The target was the DUF1364 domain-containing protein from Ralstonia mannitolilytica.

Target sequence: MTYRDRKLLSVIHELPCMNCGIHGMTQAAHRNEGKGMGIKTSDALVAALCVDCHRELDSGKNWLREERRDFWNRMYVKTMQQLIERGLIEVAK

Starting antibody Fv, numbered sequentially along each chain: VH: EVQLVESGGGLVQPGRSLKLSCLASGSTSNIFYMKWIRQAPGKGLEWVASIDEDGDDKYYADTVKGRFTISRDNARNTLYLQMTSLRSEDTALYYCAADLFGGGLKGEEFWGPGTVVTVSS VL: EIVLTQSPTTMAASPGEKVTLNCLASSSVNLITWYQQKSGASPKLWIYGTSKLASGVPNRFSGSGSGTSYSLAISSMEAEDVATYYCLHHSFSNNLTFGAGTKLELK

This is the structural model for those sequences.
Amino acid sequence: MTYRDRKLLSVIHELPCMNCGIHGMTQAAHRNEGKGMGIKTSDALVAALCVDCHRELDSGKNWLREERRDFWNRMYVKTMQQLIERGLIEVAK
Amino acid sequence: EVQLVESGGGLVQPGRSLKLSCLASGSTSNIFYMKWIRQAPGKGLEWVASIDEDGDDKYYADTVKGRFTISRDNARNTLYLQMTSLRSEDTALYYCAADLFGGGLKGEEFWGPGTVVTVSS
Amino acid sequence: EIVLTQSPTTMAASPGEKVTLNCLASSSVNLITWYQQKSGASPKLWIYGTSKLASGVPNRFSGSGSGTSYSLAISSMEAEDVATYYCLHHSFSNNLTFGAGTKLELK
Repeated sequence: MTYRDRKLLSVIHELPCMNCGIHGMTQAAHRNEGKGMGIKTSDALVAALCVDCHRELDSGKNWLREERRDFWNRMYVKTMQQLIERGLIEVAK
Repeated sequence: EVQLVESGGGLVQPGRSLKLSCLASGSTSNIFYMKWIRQAPGKGLEWVASIDEDGDDKYYADTVKGRFTISRDNARNTLYLQMTSLRSEDTALYYCAADLFGGGLKGEEFWGPGTVVTVSS
Repeated sequence: EIVLTQSPTTMAASPGEKVTLNCLASSSVNLITWYQQKSGASPKLWIYGTSKLASGVPNRFSGSGSGTSYSLAISSMEAEDVATYYCLHHSFSNNLTFGAGTKLELK
């Protein structure tokens, strides 16, 4: 069963964009790599991207597949760093 | 709340170098991206450079690329702009700006009063 | 690269008038930010996410738009609204583009 967490996604929507830093329209950009057609990736595998940056990631035409993957990975690392360092997620007691 | 104070501006000749600083104080743990924006006398706003929270990613306007370097020292809560090969069109008031978010998750943005750079022979 | 064209360049309005300032993008975008700058002061974030008011911004202000056409509106002009207003776009490559600004004056 794929991990789903509506509270985490709600927090993601309130973050600034990890690419451009802009507030107000942040989306949860799920990892597309490693899943088959019609299978949603885990909610633990989301990057905080504004609507413009998320659209470019999904639909930009000048990208190699490796470049898309590497960009998403960098955004994911930033997302996880901010979630932890800002106290938005914590290690369970 | 964050306060930003720029320094290091002055009068310099074309071709010379100058380093600007921006000291952040207050709730500095909430600072995310930082930016330099400039405004020539009587003109509009022009973005110069941006840097992410860790200093790993740096971005520059085409007009300054290769001449200016943005950096930050988070231990000292200070943003820098190293300017080289200065030109008369670099004459402006240089603002430091910080994007913030905190426990409330709302974005805020603070600006300093700016530091004046004049490039003239 | 996105170019933002603001119109009019200068506008005067009487107290109580409705004011609309325009920002035209050279190609379709989803997010426009607005800044207010009073004479002699630093710019202030005014509207973000196209339509969300920054902290402390009076409710008479609103932002709207989609595609290439965006606007900042004031439902009833007040003397304290005299300022220059700039629109801004953040590109994916992290280029920030300001419009040239609209100077709003009291008539």

All structures and outcomes here were computed, with a predicted interface score rather than an experiment deciding each comparison.

## Variant 1: VL G49H

VL G49, in CDR-L2, lay at the edge of contact with target H23 and M25. Histidine there was far inferior by the score, and the starting design remained the parent. The complex could not be modelled reliably, perhaps because a ring did not fit so close to the target loop.

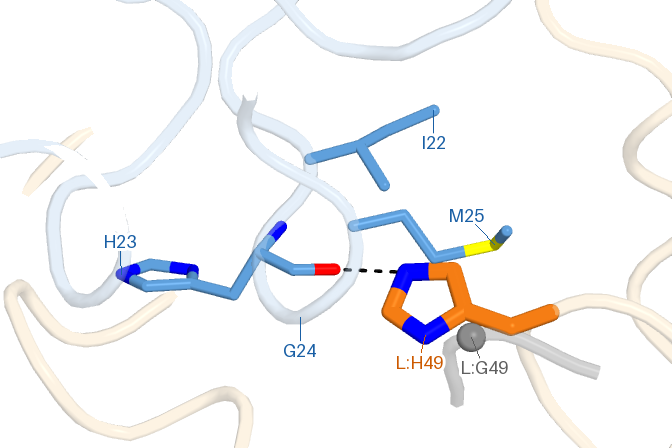
VL G49H near target I22, H23, G24 and M25, with the old side chain in gray, the new one in orange and target residues in blue. In every panel, a dashed line is a polar contact in that particular model; the description keeps to bonds found in a majority of the models.

## Variant 2: VH Y59D

VH Y59, in CDR-H2, grazed target N19. The score rated aspartate inferior, and the edit was dropped. No dependable pose emerged; another negative charge in an already acidic loop may have been unfavorable.

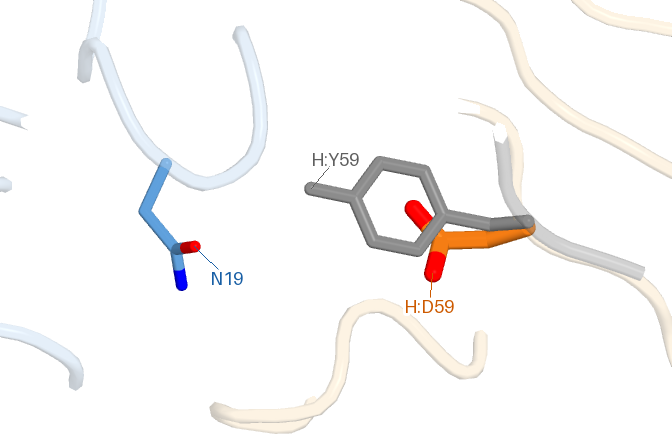
VH Y59D beside target N19.

## Variant 3: VH I31K

VH I31, in CDR-H1, made a backbone hydrogen bond with target R86. The lysine variant was superior by the score and became the parent. K31 only brushed target Q82. Elsewhere, VH Y33 gained packing against target N19 and VH D99 a hydrogen bond to target H23, while hydrogen bonds from VH S29, E53 and L100 to target R86, Q82 and H23, respectively, disappeared. The benefit may have come from resettling of the loops, since lysine itself contributed little contact.

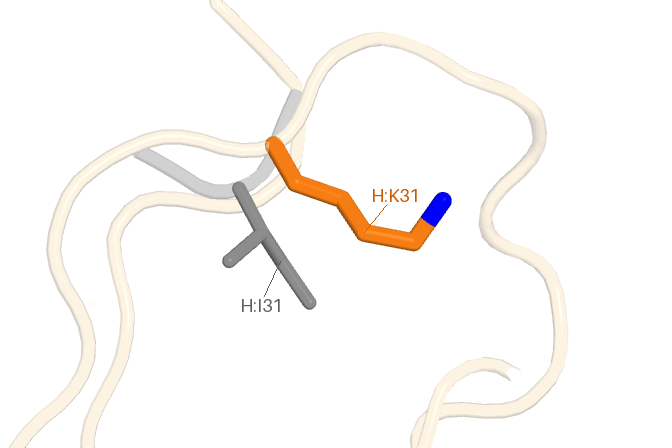
VH I31K, with no target residue near enough to be drawn.

## Variant 4: VH Y59R

VH Y59, still in marginal contact with target N19, was changed to arginine. The variant was level with the parent, which was retained. R59 formed hydrogen bonds with target N19, including its backbone. However, VH Y33 lost its packing on that residue, VH D57 its salt bridge to target K78, and VL H90 its hydrogen bond to the target C20 backbone. Gains and losses plausibly cancelled.

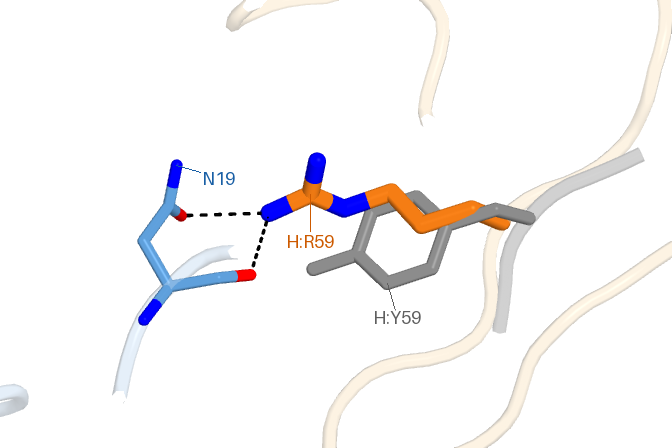
VH Y59R beside target N19.

## Variant 5: VH N30K

In the parent, CDR-H1 residue VH N30 only skimmed target E85. Lysine proved far inferior by the score and was discarded. The binder could not be placed with confidence. Although lysine can pair with glutamate, a positive charge next to VH K31 and near target R86 may have been repelled.

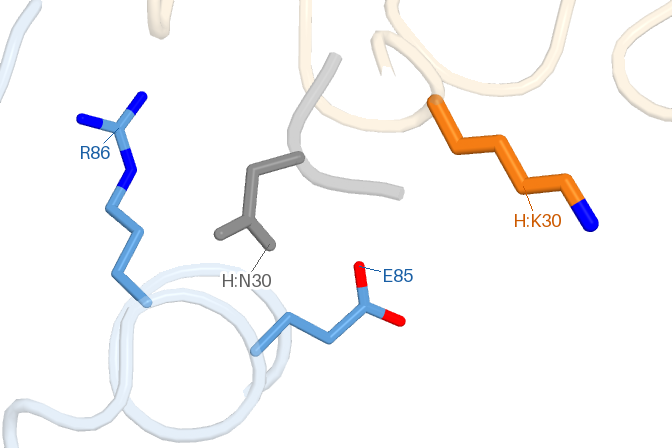
VH N30K near target E85 and R86, with the variant overlaid on the parent's pose.

## Variant 6: VH F32L

VH F32, in CDR-H1, rested against target P16, M18, G21 and Q82. By the score, leucine was far inferior, so the parent stood. The pose became uncertain, suggesting that a branched hydrophobic side chain could not replace the flat ring on this patch.

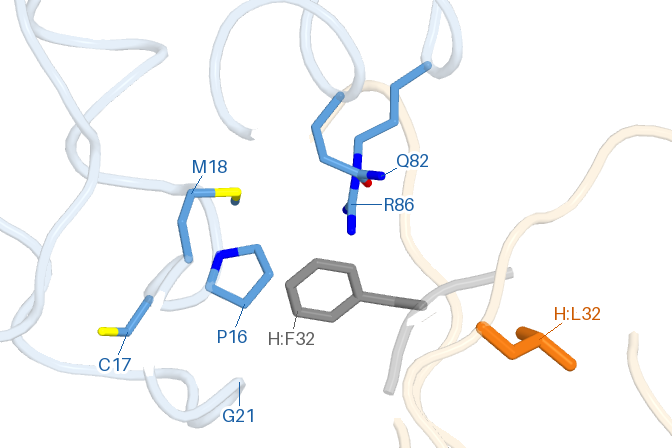
VH F32L, overlaid on the parent's pose, among target P16, M18, G21, Q82 and R86.

## Variant 7: VH F32G

This edit removed the VH F32 ring that covered target P16, M18, G21 and Q82. The result was inferior by the score and was not kept. G32 merely grazed target R86, and VH Y33 lost its packing against target N19. Lost hydrophobic burial was the likely cost, though the contacts did not explain why glycine fared less badly than leucine.

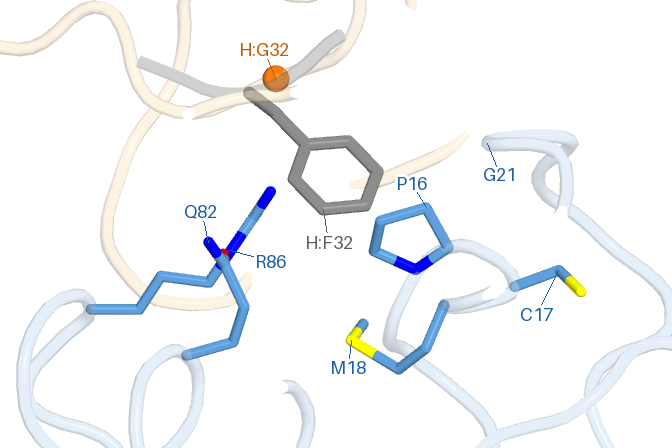
VH F32G among target P16, M18, G21, Q82 and R86.

## Variant 8: VH F32W

Tryptophan enlarged the VH F32 ring facing the same target patch. The score judged it far inferior, and phenylalanine stayed. W32 held no persistent target contact, and VH Y33 again lost its packing on target N19. With smaller and larger residues both disfavored, the site appeared to select for phenylalanine's particular shape.

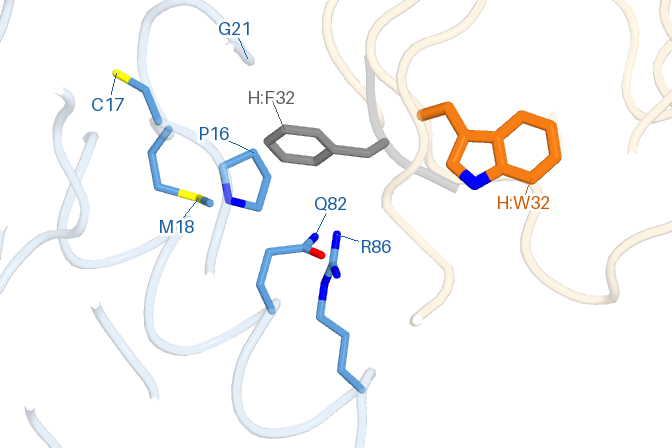
VH F32W among target P16, M18, G21, Q82 and R86.

## Variant 9: VH D52E

VH D52, in CDR-H2, formed a salt bridge with target K78. Glutamate was far inferior by the score and was rejected. No reliable complex was predicted. Because the charge was preserved, the extra methylene probably misplaced the carboxylate or crowded the loop.

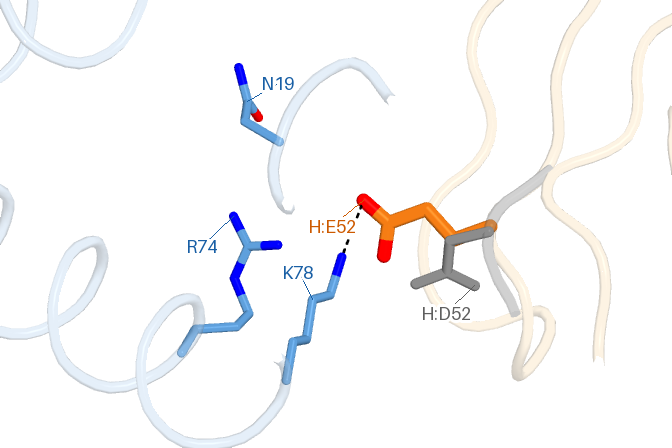
VH D52E near target N19, R74 and K78.

## Variant 10: VH G104N

VH G104, in CDR-H3, made glancing contact with target H23 and R86. Asparagine was comparable to glycine by the score, and the parent was unchanged. N104 had no lasting target contact, and VH L105 lost its packing against target E14. The position seemed to tolerate a small neutral side chain without profiting from it.

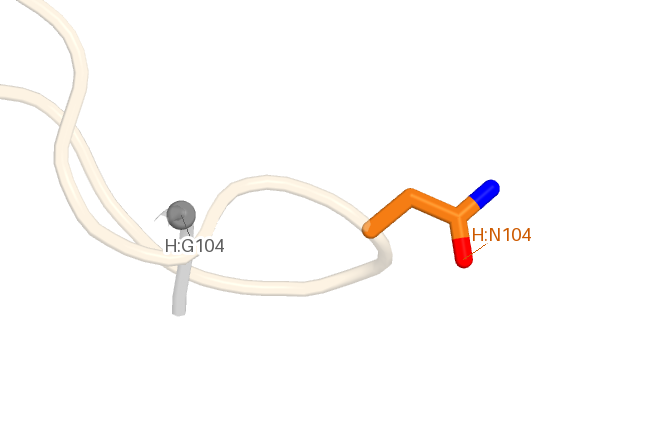
VH G104N, with the parent overlaid on the new pose and no target residue within drawing range.

## Variant 11: VH G104D

The same glycine, at the fringe of target H23 and R86, became aspartate. This variant was far inferior by the score and was set aside. Its pose was unreliable. Since the similarly sized asparagine was tolerated, negative charge was the likelier cause, despite the nearby target arginine.

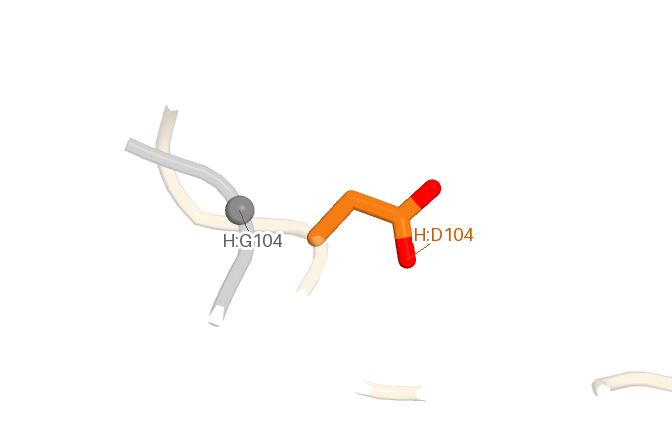
VH G104D, with no target residue close enough to show.

## Variant 12: VL L31I

VL L31, in CDR-L1, nestled against target I22, M25, C50 and V51. Isoleucine was superior by the score and was carried forward in the new parent. I31 touched the same residues. Branching closer to the backbone may have fitted this hydrophobic patch more snugly, although the contacts alone showed no difference.

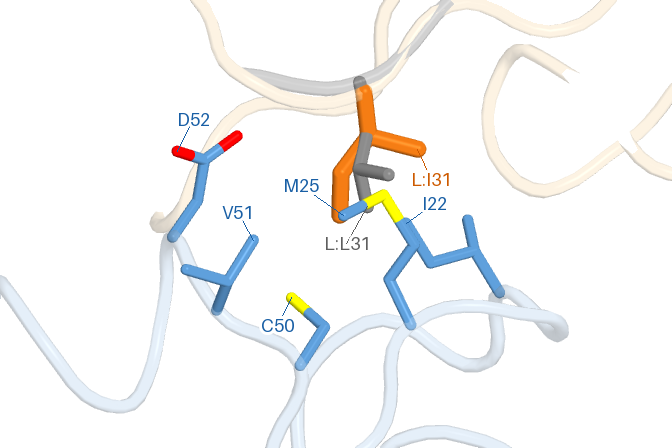
VL L31I against target I22, M25, C50, V51 and D52.

## Variant 13: VH L105F

VH L105, in CDR-H3, leaned on target E14. Phenylalanine left the score essentially unchanged and was not adopted. F105 made no consistent target contact, while VH K106 gained a backbone hydrogen bond to target R86. The packing on target E14 thus appeared dispensable.

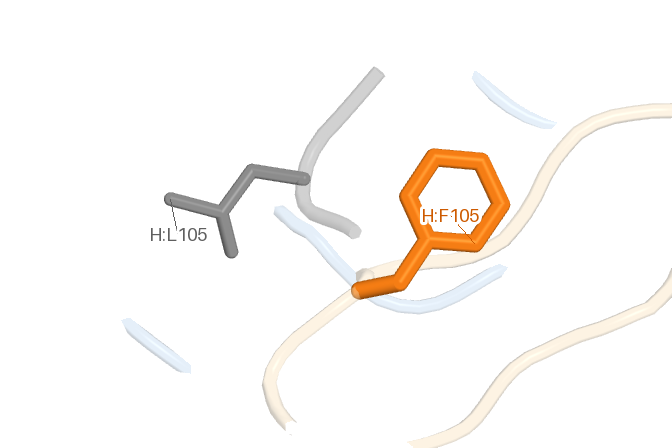
VH L105F, with the parent overlaid on the new pose and no target residue near enough to appear.

## Variant 14: VL N30G

VL N30, in CDR-L1, lay against target V51 and D52 and hydrogen-bonded to the latter. The score found glycine superior, making this variant the parent. Both G30 and neighboring VL I31 now made backbone hydrogen bonds to target D52. Removing the side chain probably let the loop's main chain approach the aspartate more closely.

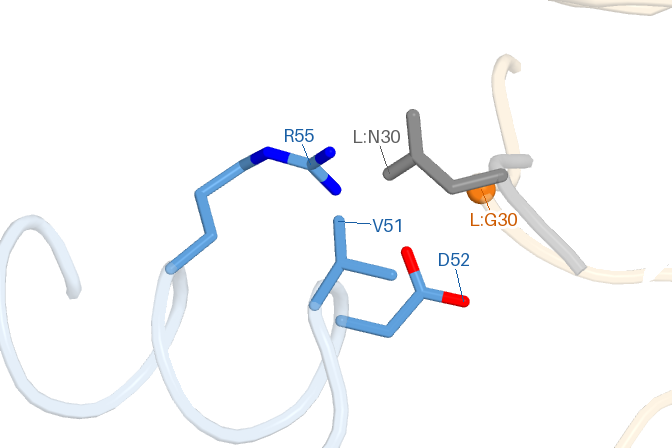
VL N30G near target V51, D52 and R55.

## Variant 15: VH L100G

VH L100, in CDR-H3, had no stable target contact in the parent. Glycine was far inferior by the score, and leucine was retained. G100 likewise made no stable contact, but VH F101 lost its packing against target R86, which instead formed a salt bridge with VH D99. Leucine may have supported the loop conformation that positioned the adjacent ring.

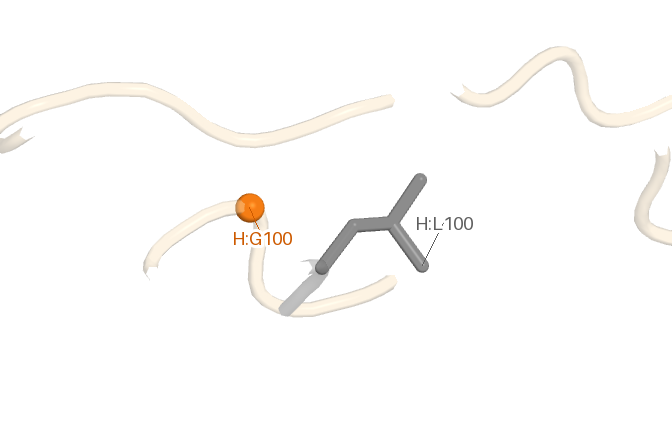
VH L100G, with no target residue close enough to be drawn.

## Variant 16: VH F101I

VH F101, in CDR-H3, lay against target R86. Isoleucine came out far inferior by the score and was not carried forward. I101 still touched target R86, so contact alone did not explain the drop. An aromatic face can stack with arginine in a cation–π interaction, which isoleucine could not have supplied.

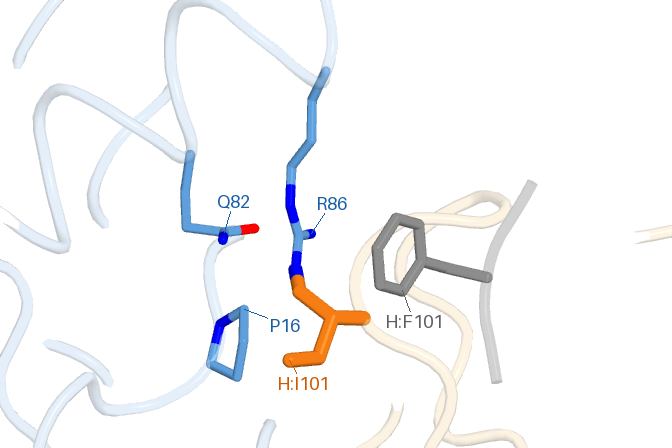
VH F101I near target P16, Q82 and R86, with the parent overlaid on the new pose.

## Variant 17: VL G49W

VL G49, in light contact with target H23, G24 and M25, was replaced by tryptophan. The variant was far inferior by the score, leaving the parent in place. As with histidine, no trustworthy pose was obtained, consistent with too little room for a ring.

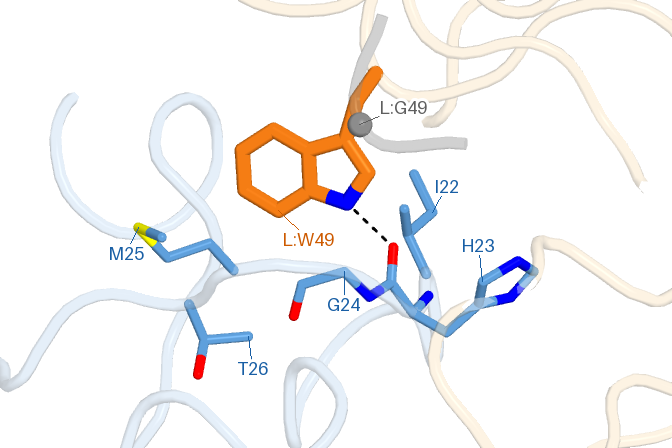
VL G49W near target I22, H23, G24, M25 and T26.

## Final design and target preferences

The best design, variant 14, combined VH I31K, VL L31I and VL N30G. It was far superior to the starting design by the score, and its interface was predicted with confidence.

Final sequence: VH: EVQLVESGGGLVQPGRSLKLSCLASGSTSNKFYMKWIRQAPGKGLEWVASIDEDGDDKYYADTVKGRFTISRDNARNTLYLQMTSLRSEDTALYYCAADLFGGGLKGEEFWGPGTVVTVSS VL: EIVLTQSPTTMAASPGEKVTLNCLASSSVGIITWYQQKSGASPKLWIYGTSKLASGVPNRFSGSGSGTSYSLAISSMEAEDVATYYCLHHSFSNNLTFGAGTKLELK

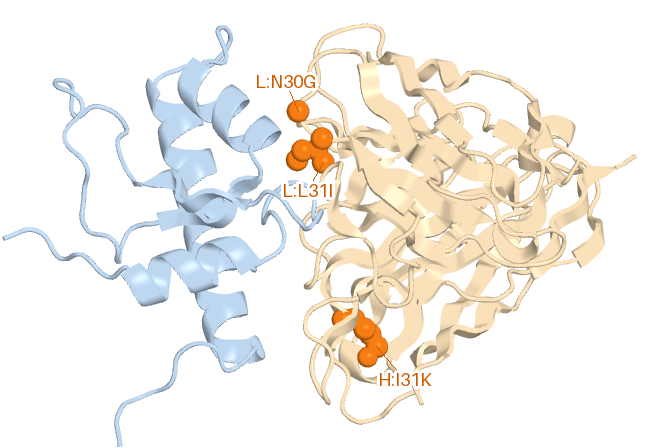
The final complex, with the target in pale blue, the binder in pale orange and side chains differing from the start as orange spheres.

The predictions favored an interface centered on the target loop from P16 to M25. Phenylalanine was preferred at VH 32, against target P16, M18 and Q82, and at VH 101, against target R86. Isoleucine at VL 31 suited the hydrophobic patch of target I22, M25, C50 and V51, while glycine at VL 30 allowed backbone hydrogen bonding to target D52. Acidic VH D52, E53 and D57 paired with target K78, with VH D57 also reaching target R74; the shorter aspartate was preferred at VH 52. Lysine at VH 31 and leucine at VH 100 were favored, apparently indirectly.

Other modelled contacts were not tested by edits. These included VH Y33 along target M18 to G21, VH D99 and VL Y48 at target H23, and VL F92 against target C53, E56, W63 and F71.

The predictions argued against rings at VL 49, aspartate at VH 59 or 104, and lysine at VH 30. They also disfavored resizing VH F32 or D52, removing the VH L100 side chain, and exchanging the VH F101 ring for isoleucine.